# Designing a minibinder against a DUF447 family protein

The target is a DUF447 family protein from Planctomycetota.

Target sequence: MPFQSELKIEKGNTLILEGLLTTIDSQGGCHLSAMGPRVNQSLDQFLLRPYQSSGMFGNLCASRSAVFHTTDDVLLLARVVTGSLTNVPLHRSAMNVQGFVLEESCHAWELSVESIDASHPRAEMVARVVGEHAGRSFLGFNRARHAVLEGAILVTRLGMLDHAEIVRQFRDLKILVTKTGGDREHEAFAILESRVQEAGPGEQ

Starting binder sequence: QSELASLFQFYAQEYKQEAEAVKKGEADPSVLVEIVLKLRDTLEEMKESGFDKEVIYKLRQLMLKLLMEDGDDDDDDDFLFD

Folding the sequences together gives this model.
Amino acid sequence: MPFQSELKIEKGNTLILEGLLTTIDSQGGCHLSAMGPRVNQSLDQFLLRPYQSSGMFGNLCASRSAVFHTTDDVLLLARVVTGSLTNVPLHRSAMNVQGFVLEESCHAWELSVESIDASHPRAEMVARVVGEHAGRSFLGFNRARHAVLEGAILVTRLGMLDHAEIVRQFRDLKILVTKTGGDREHEAFAILESRVQEAGPGEQ
Amino acid sequence: QSELASLFQFYAQEYKQEAEAVKKGEADPSVLVEIVLKLRDTLEEMKESGFDKEVIYKLRQLMLKLLMEDGDDDDDDDFLFD
């Protein structure tokens, strides 16, 4: 009788963690995306919800493996979400899955995908944690880093949401960056601002 | 060539029509998955054929917007990138 996994994610008793996911692509290389998986309180089950249109979905289907990272490096995050990253950051092979661990992060979880529901355009994948890597301490709250995170999520919705509303939210977020940000947070926010300006209201 | 752009537009329109049919209970949701994969493949072929990056980006955003209009409210709490 096969061993039965009872892994479940109940939405009401869970968190969304925002961070970076690495997967192995069809050529054996490291693919890096921003992602916000839903996690249970014990942090041993992850729900990934990639669109079936994404390369990440294809990688996850092929390898059943990923590594999720939390990080305070909002400049890296800004470069990932804007497509301005030139090289995947330094990484090493994962220990327990076919995948890659970023050398610089706050924490990393090696994930084994146990179920895939691909019956809708947005898939649902339940993964089990099979390894962890400690990184540098996450210092706690910083309002500038929060503002960059919020701005990064908004940038992924350019062309979908009202552009004037995105600009208005960026004006408010910039106050937080100005008050509590260092050089890296300012640079990260400027990258996001540049993408919003390039998009413009309508066709440009 | 413009055949790929026309094909993408055709699949996007097909998605809109089938999404309405699914909402009314007149079609199976699996049809939407099939069209999404055709949209993805067409977009990849356009990219390989040398279409302008800004056009590819705008079409990807259009595709994702179509998918979000079907989805639940949790879409606001995640990144939409590949």

All structures and outcomes here are computed, and no experiment backs the predicted quality of any interface.

## The binder's helices and acidic tail

What happens when the starting binder receives the mutations S30P/L32F/L64A/D82Q? The calculation strongly disfavors this candidate, so the start remains the running best. Originally, binder L32 rests on target P121, binder L64 lies against target Y51 and M160, and binder D82 hydrogen-bonds to the backbone of target G55 and M56. Binder S30 only grazes target S119. The candidate cannot be placed reliably, so its contacts are unknown. A proline in a helix, a smaller hydrophobic side chain or a lost charge could each contribute.

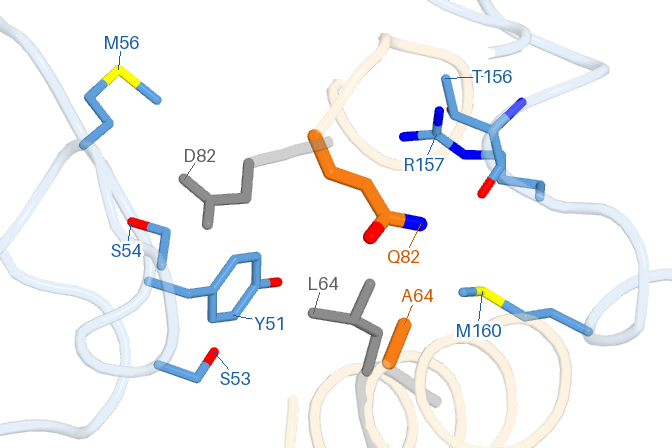
D82Q and L64A, with the candidate laid onto the earlier pose near target Y51, S54, M56 and M160; old side chains are gray, new ones orange and target residues blue. In every panel, a dashed line is a polar contact in that particular model; the text follows the consensus of the predictions, so the two can differ.

Does E54N, in the binder's third helix, make a difference? It is predicted to be harmless, but brings no gain and is not kept. Neither glutamate nor asparagine holds a lasting contact with the target, which probably explains why the charge is dispensable at this stage.

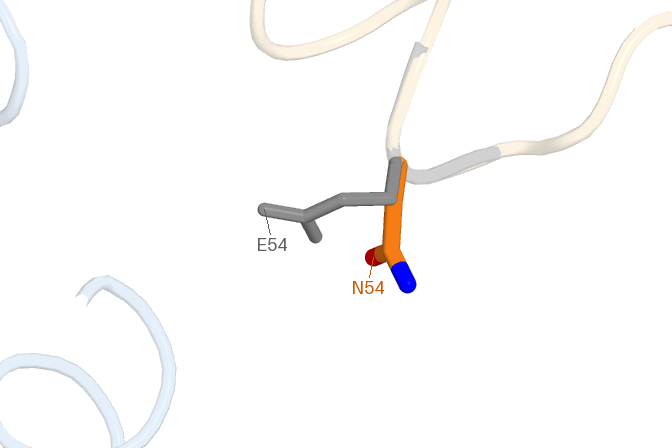
E54N, with no target residue near enough to draw.

How does Y15W/L67Y/D78P/F79V fare? This combination is predicted to be very harmful and is discarded. In the running best, binder F79 fills a largely hydrophobic pocket that includes target A34, M35, L77, V81, L149 and I153. Binder D78 forms a salt bridge with target R122, while binder Y15 and L67 touch target P121 and Y51, respectively. No dependable pose emerges for the candidate. Valine may underfill the pocket, and proline removes both a charge and a backbone hydrogen-bond donor, but the four mutations cannot be judged separately.

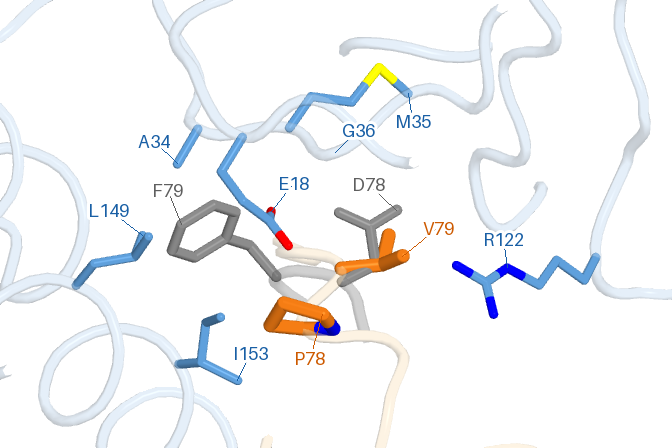
F79V and D78P, with the candidate laid onto the earlier pose among target E18, A34, M35, R122 and I153.

What does D75H do in the tail? The calculation is indifferent to it, and the aspartate stays. Binder D75 pairs with target R122, whereas histidine merely brushes target R157, and binder L80 gains a contact with target Y51. With so many acidic neighbors, including a D78 that also reaches target R122, the tail can plausibly spare one salt bridge.

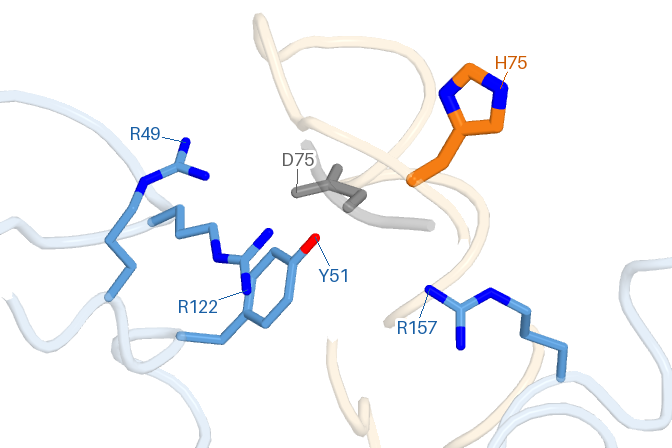
D75H near target R49, Y51, R122 and R157.

## The face around target Y51 and M160

What follows from shortening two leucines with L37V/L64V? The pair is disfavored by the calculation and is dropped. Binder position 37 only skims target Q52 with either side chain. At position 64, leucine touches both target Y51 and M160, but valine keeps only M160. Binder L32 also leaves target P121, and binder Q61 loses its hydrogen bonds to the backbone of target T156 and L158. New contacts from binder R40, Y57 and R60 apparently do not compensate. L64V is the likelier cause, since valine has less reach and suits a helix less well.

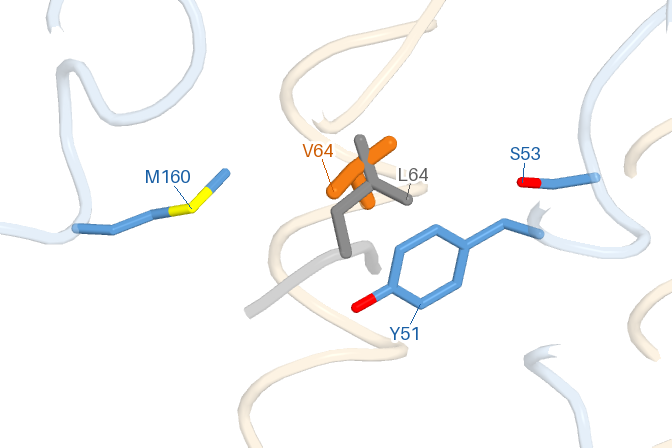
L64V beside target Y51, S53 and M160.

What is the effect of Q61E, which changes an amide to an acid? The mutation is predicted to be severely harmful, leaving no reliable pose, and glutamine is retained. Binder Q61 lies against target M160 and hydrogen-bonds to the backbone of target T156 and L158, near the end of a helix. Glutamate has almost the same shape but cannot donate a hydrogen bond from its side chain. A negative charge facing backbone carbonyl oxygens is a plausible reason for the result.

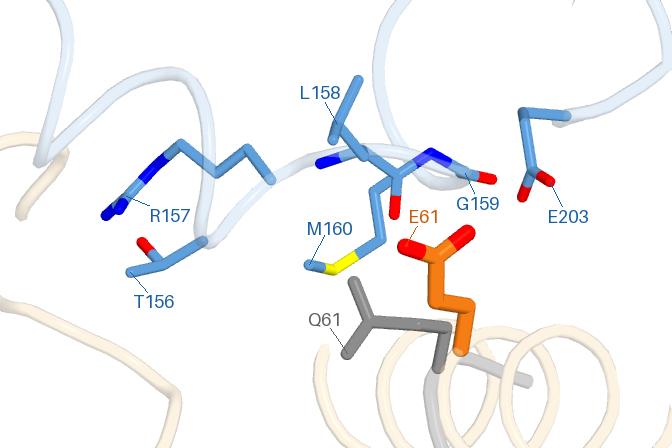
Q61E near target T156, R157, L158, G159 and M160.

## The tail and the pocket around target I153

How does the interface respond to L80Q? The calculation favors it, and this candidate becomes the running best. Binder L80 lies against target R157 and M160. Glutamine instead rests on target Y51 and hydrogen-bonds to the backbone of target R49 and Y51, which leucine's side chain cannot do.

The neighboring tail residues shift too. Binder F79 gains a backbone-to-backbone hydrogen bond with target G36. Binder D78 gives up its own contacts with that glycine, moves away from the like charge of target E18 and forms a salt bridge with target R157. The benefit may therefore come from how the whole tail settles.

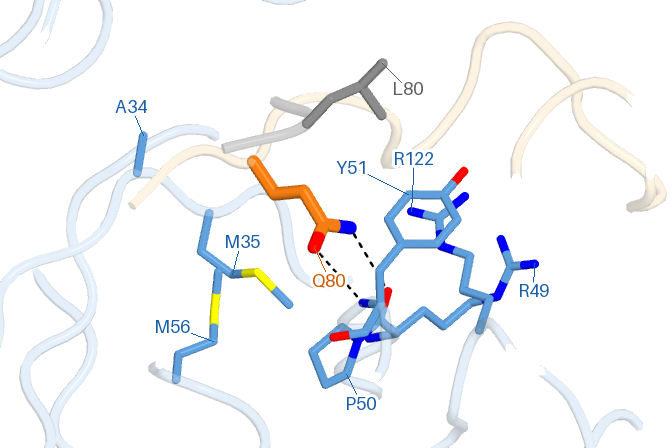
L80Q among target M35, R49, P50, Y51 and M56.

With Q80 in place, what does R60K/M68I/D74K/F79I do? It is predicted to be helpful, and all four mutations pass into the running best. Binder I68 touches target Y51, R157 and M160, where methionine reached only M160. Binder I79 stays in the pocket and keeps the backbone bond to target G36, trading contacts with target L149, A152 and T156 for M35 and L77. Neither new lysine engages the target steadily.

Elsewhere, binder R40 and Y57 gain hydrogen bonds to the backbone of target Q52 and V81, respectively, while binder Q61 loses those to target T156 and L158. Those particular Q61 bonds thus seem dispensable, pointing toward charge as the trouble with Q61E. Improved hydrophobic fit could explain the present gain, but no single mutation can claim it.

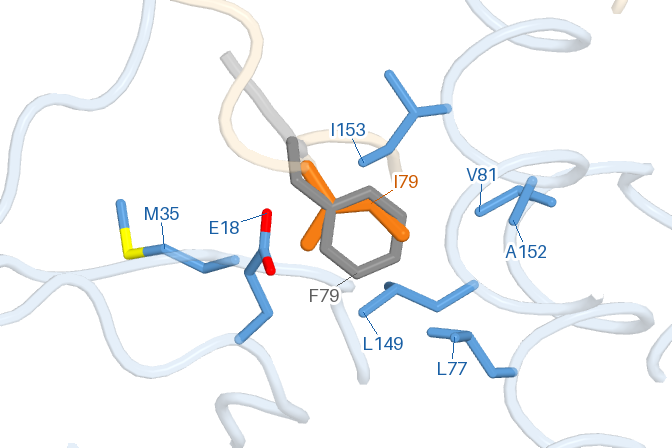
F79I in the pocket formed by target E18, M35, L77, V81, L149, A152 and I153.

## The flanks near target R195 and H120

Does P29Q/Y57W change the picture? The calculation shows no real preference, and neither mutation is adopted here. Binder position 29 touches target H120 as either proline or glutamine. Tryptophan at 57 preserves tyrosine's contacts with target T82 and R195 and its hydrogen bond to the backbone of target V81. It adds a backbone bond to target T82 and exchanges target G83 for V155. The site appears to accommodate either ring.

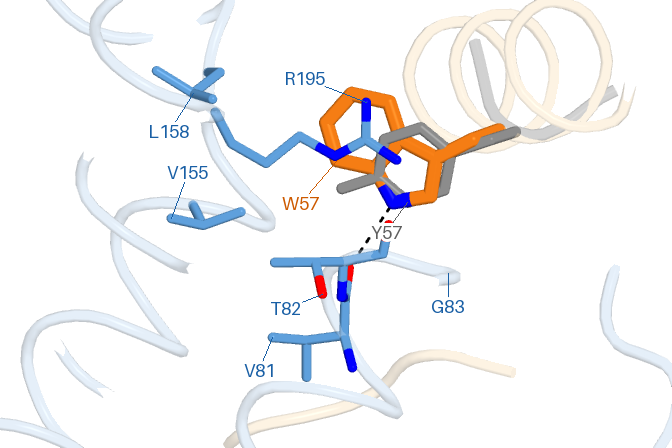
Y57W beside target V81, T82, G83, V155 and R195.

What comes of reversing a charge with E54R? The reversal is predicted to be harmful and is set aside. In the current pose, binder E54 forms a salt bridge with target R195, although it also sits near the like charge of target E198. Arginine pairs with target E198 instead. That looks like a fair exchange, so the contacts alone do not explain the loss. Since asparagine was tolerated earlier, a positive charge near target R195 may matter more than the missing acid.

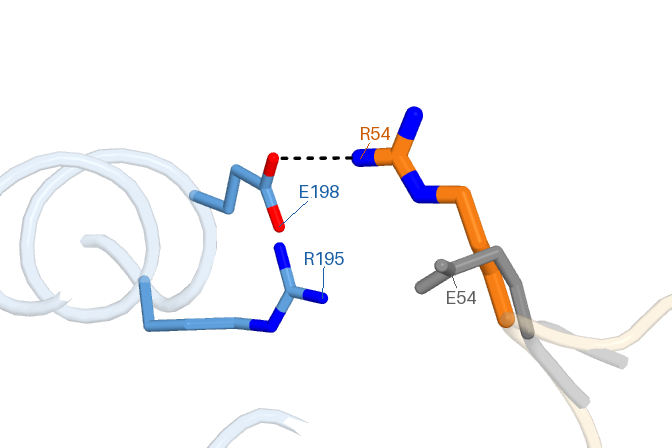
E54R near target R195 and E198.

## The tail and the helix edges

Where does P29N/I68M/I79F/Q80F leave the design? The set is predicted to be harmless overall, and the running best is unchanged. Binder N29 adds a hydrogen bond to target H120, M68 touches the same three residues as isoleucine, and F79 again reaches target L149 and A152. Binder F80 loses glutamine's hydrogen bonds but spreads across target M35, P50, Y51, S54 and M56.

Broad aromatic contact may substitute for polar anchoring at position 80. Restoring M68 and F79 without a net cost also cautions against crediting the earlier gain to the isoleucines, although opposing effects could be canceling here.

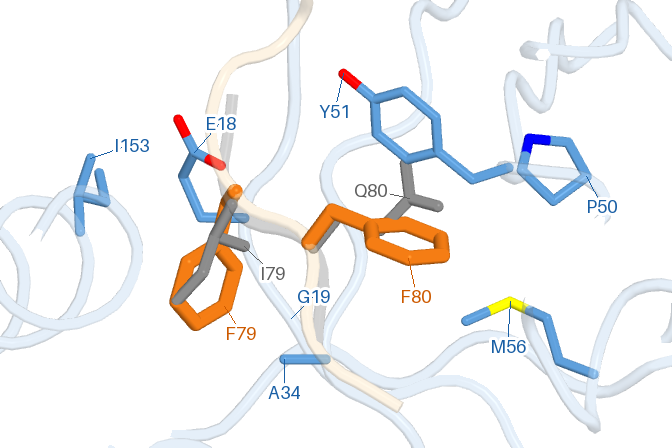
I79F and Q80F among target E18, A34, P50, Y51, M56 and I153.

What about P29Q/D70Y? This pair is favored by the calculation and is carried forward as the running best. Binder Q29 rests on target H120 just as proline did. Binder D70 has only a marginal contact with target P121, and tyrosine has no stable contact at all. The contacts offer no explanation. P29Q brought no gain alongside Y57W, which hints at a role for D70Y, but neither is tested alone.

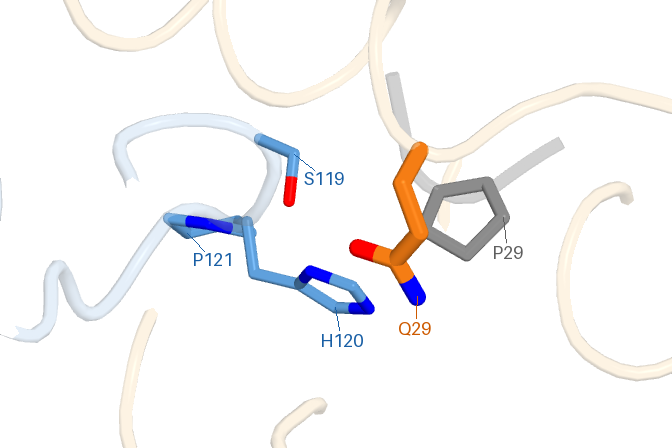
P29Q beside target S119, H120 and P121.

Does S6E, in the binder's first helix, have any influence? The prediction is essentially unchanged, and serine stays. Neither residue makes steady contact with the target, so the added charge probably has little to act on.

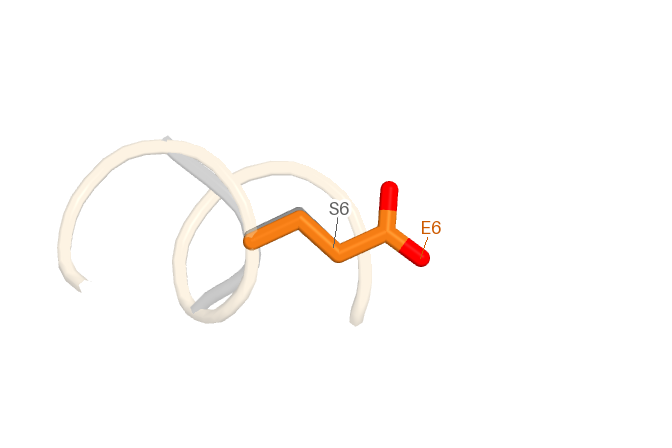
S6E, with no target residue within drawing range.

How does the calculation treat M63S/Q80V/F81V/D82L? It disfavors the candidate, which is not kept. Binder S63 scarcely reaches target S53, against which methionine packed. Binder V80 retains contact with target Y51 but loses glutamine's hydrogen bonds and its contacts with target P50 and M56. Binder V81 loses phenylalanine's contact with target T156 and the backbone bond to target A34.

At the tip, binder D82 hydrogen-bonds to target H31 and S33 and to the backbone of target G55 and M56. Leucine shifts toward target Y51 and S54, with only a backbone bond to target G55. The combined loss of polar anchors and side-chain bulk is a reasonable explanation, though each mutation's share is unknown.

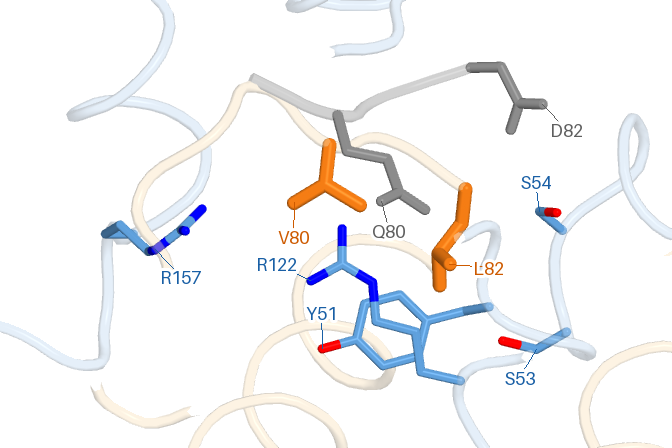
D82L and Q80V, with the earlier binder laid onto the new pose near target Y51, S53, S54 and R157.

## The patch around target Y51, Q52 and S53

What does L37V do by itself? The calculation finds it harmless, with no advantage, so leucine remains. Only a glancing contact with target Q52 disappears. This supports L64V as the source of the earlier loss with L37V/L64V, although the surrounding design has since changed.

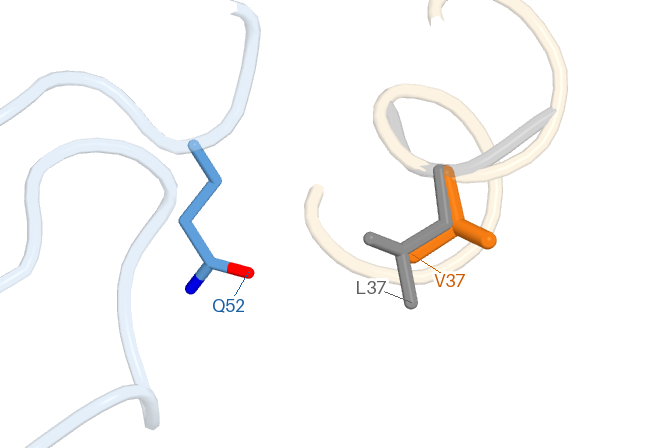
L37V near target Q52.

How does I68V compare with the running best? It is neither favored nor disfavored, and isoleucine is retained. Valine still touches target Y51, R157 and M160, and binder L64 gains a contact with target M160. The patch seems to accept hydrophobic side chains of several sizes at position 68.

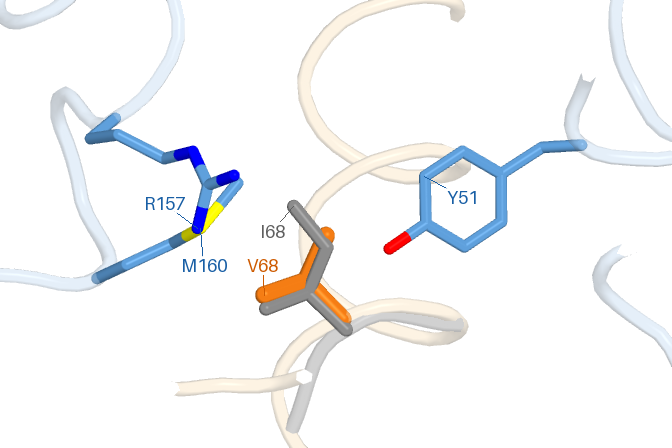
I68V against target Y51, R157 and M160.

What results from R40T, in the binder's second helix? This mutation is predicted to be harmless and is not taken up. Binder R40 hydrogen-bonds to the backbone of target Q52 and lies against target S53, while threonine hardly reaches either. The arginine's contacts appear to contribute little, perhaps because water can satisfy such a loop equally well.

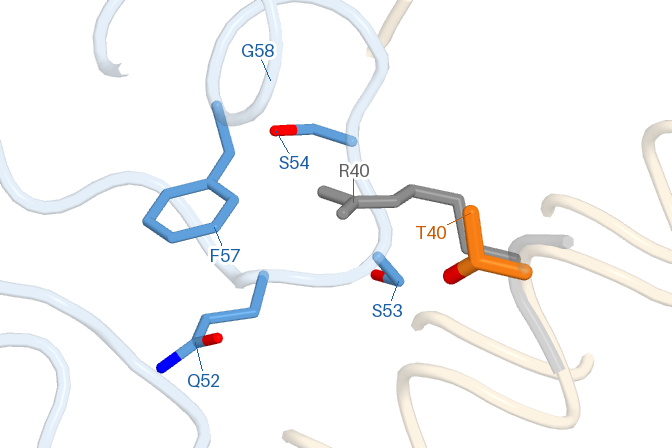
R40T near target Q52, S53, S54, F57 and G58.

## What the target asks of a binder

The best design overall carries P29Q/R60K/M68I/D70Y/D74K/F79I/L80Q. The calculation strongly favors it over the start and models its interface with confidence.

Final binder sequence: QSELASLFQFYAQEYKQEAEAVKKGEADQSVLVEIVLKLRDTLEEMKESGFDKEVIYKLKQLMLKLLIEYGDDKDDDDIQFD

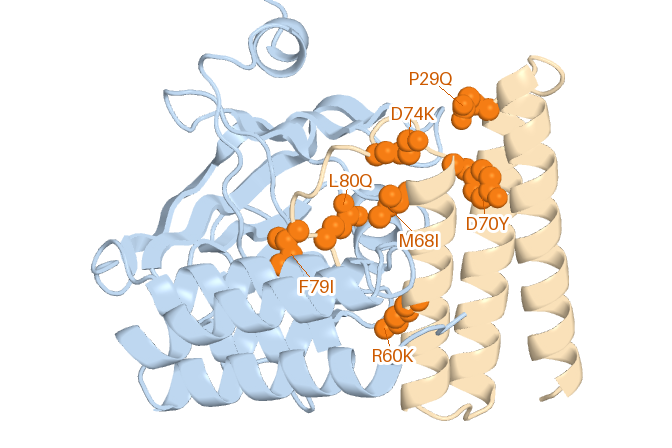
The whole final complex, with the target in pale blue, the binder in pale orange and side chains that differ from the start as orange spheres.

The predictions favor a closely fitted tail. Binder position 79 suits isoleucine or phenylalanine in the pocket around target M35, L77, V81 and I153. At 80, glutamine bonding to the target backbone at R49 and Y51 is preferred to leucine, and phenylalanine may also serve. The favored designs keep binder F81 against target V81 and T156, and an aspartate at 82 for hydrogen bonds. Binder D73, D76 and D78 complement the target's R49 and R122.

On the helices, the predictions favor a neutral amide at binder position 61, leucine at 64 and a hydrophobic residue at 68, with the latter two covering target Y51. Either tyrosine or tryptophan appears to fit at 57. Binder positions 6, 37, 40 and 75 tolerate the substitutions tried.

The clearest things to avoid are glutamate at binder position 61 and arginine at 54. Shortening L64, introducing prolines and replacing the tail's anchors with small or purely hydrophobic side chains also accompany poorer predictions, though only in candidates that carry several mutations at once.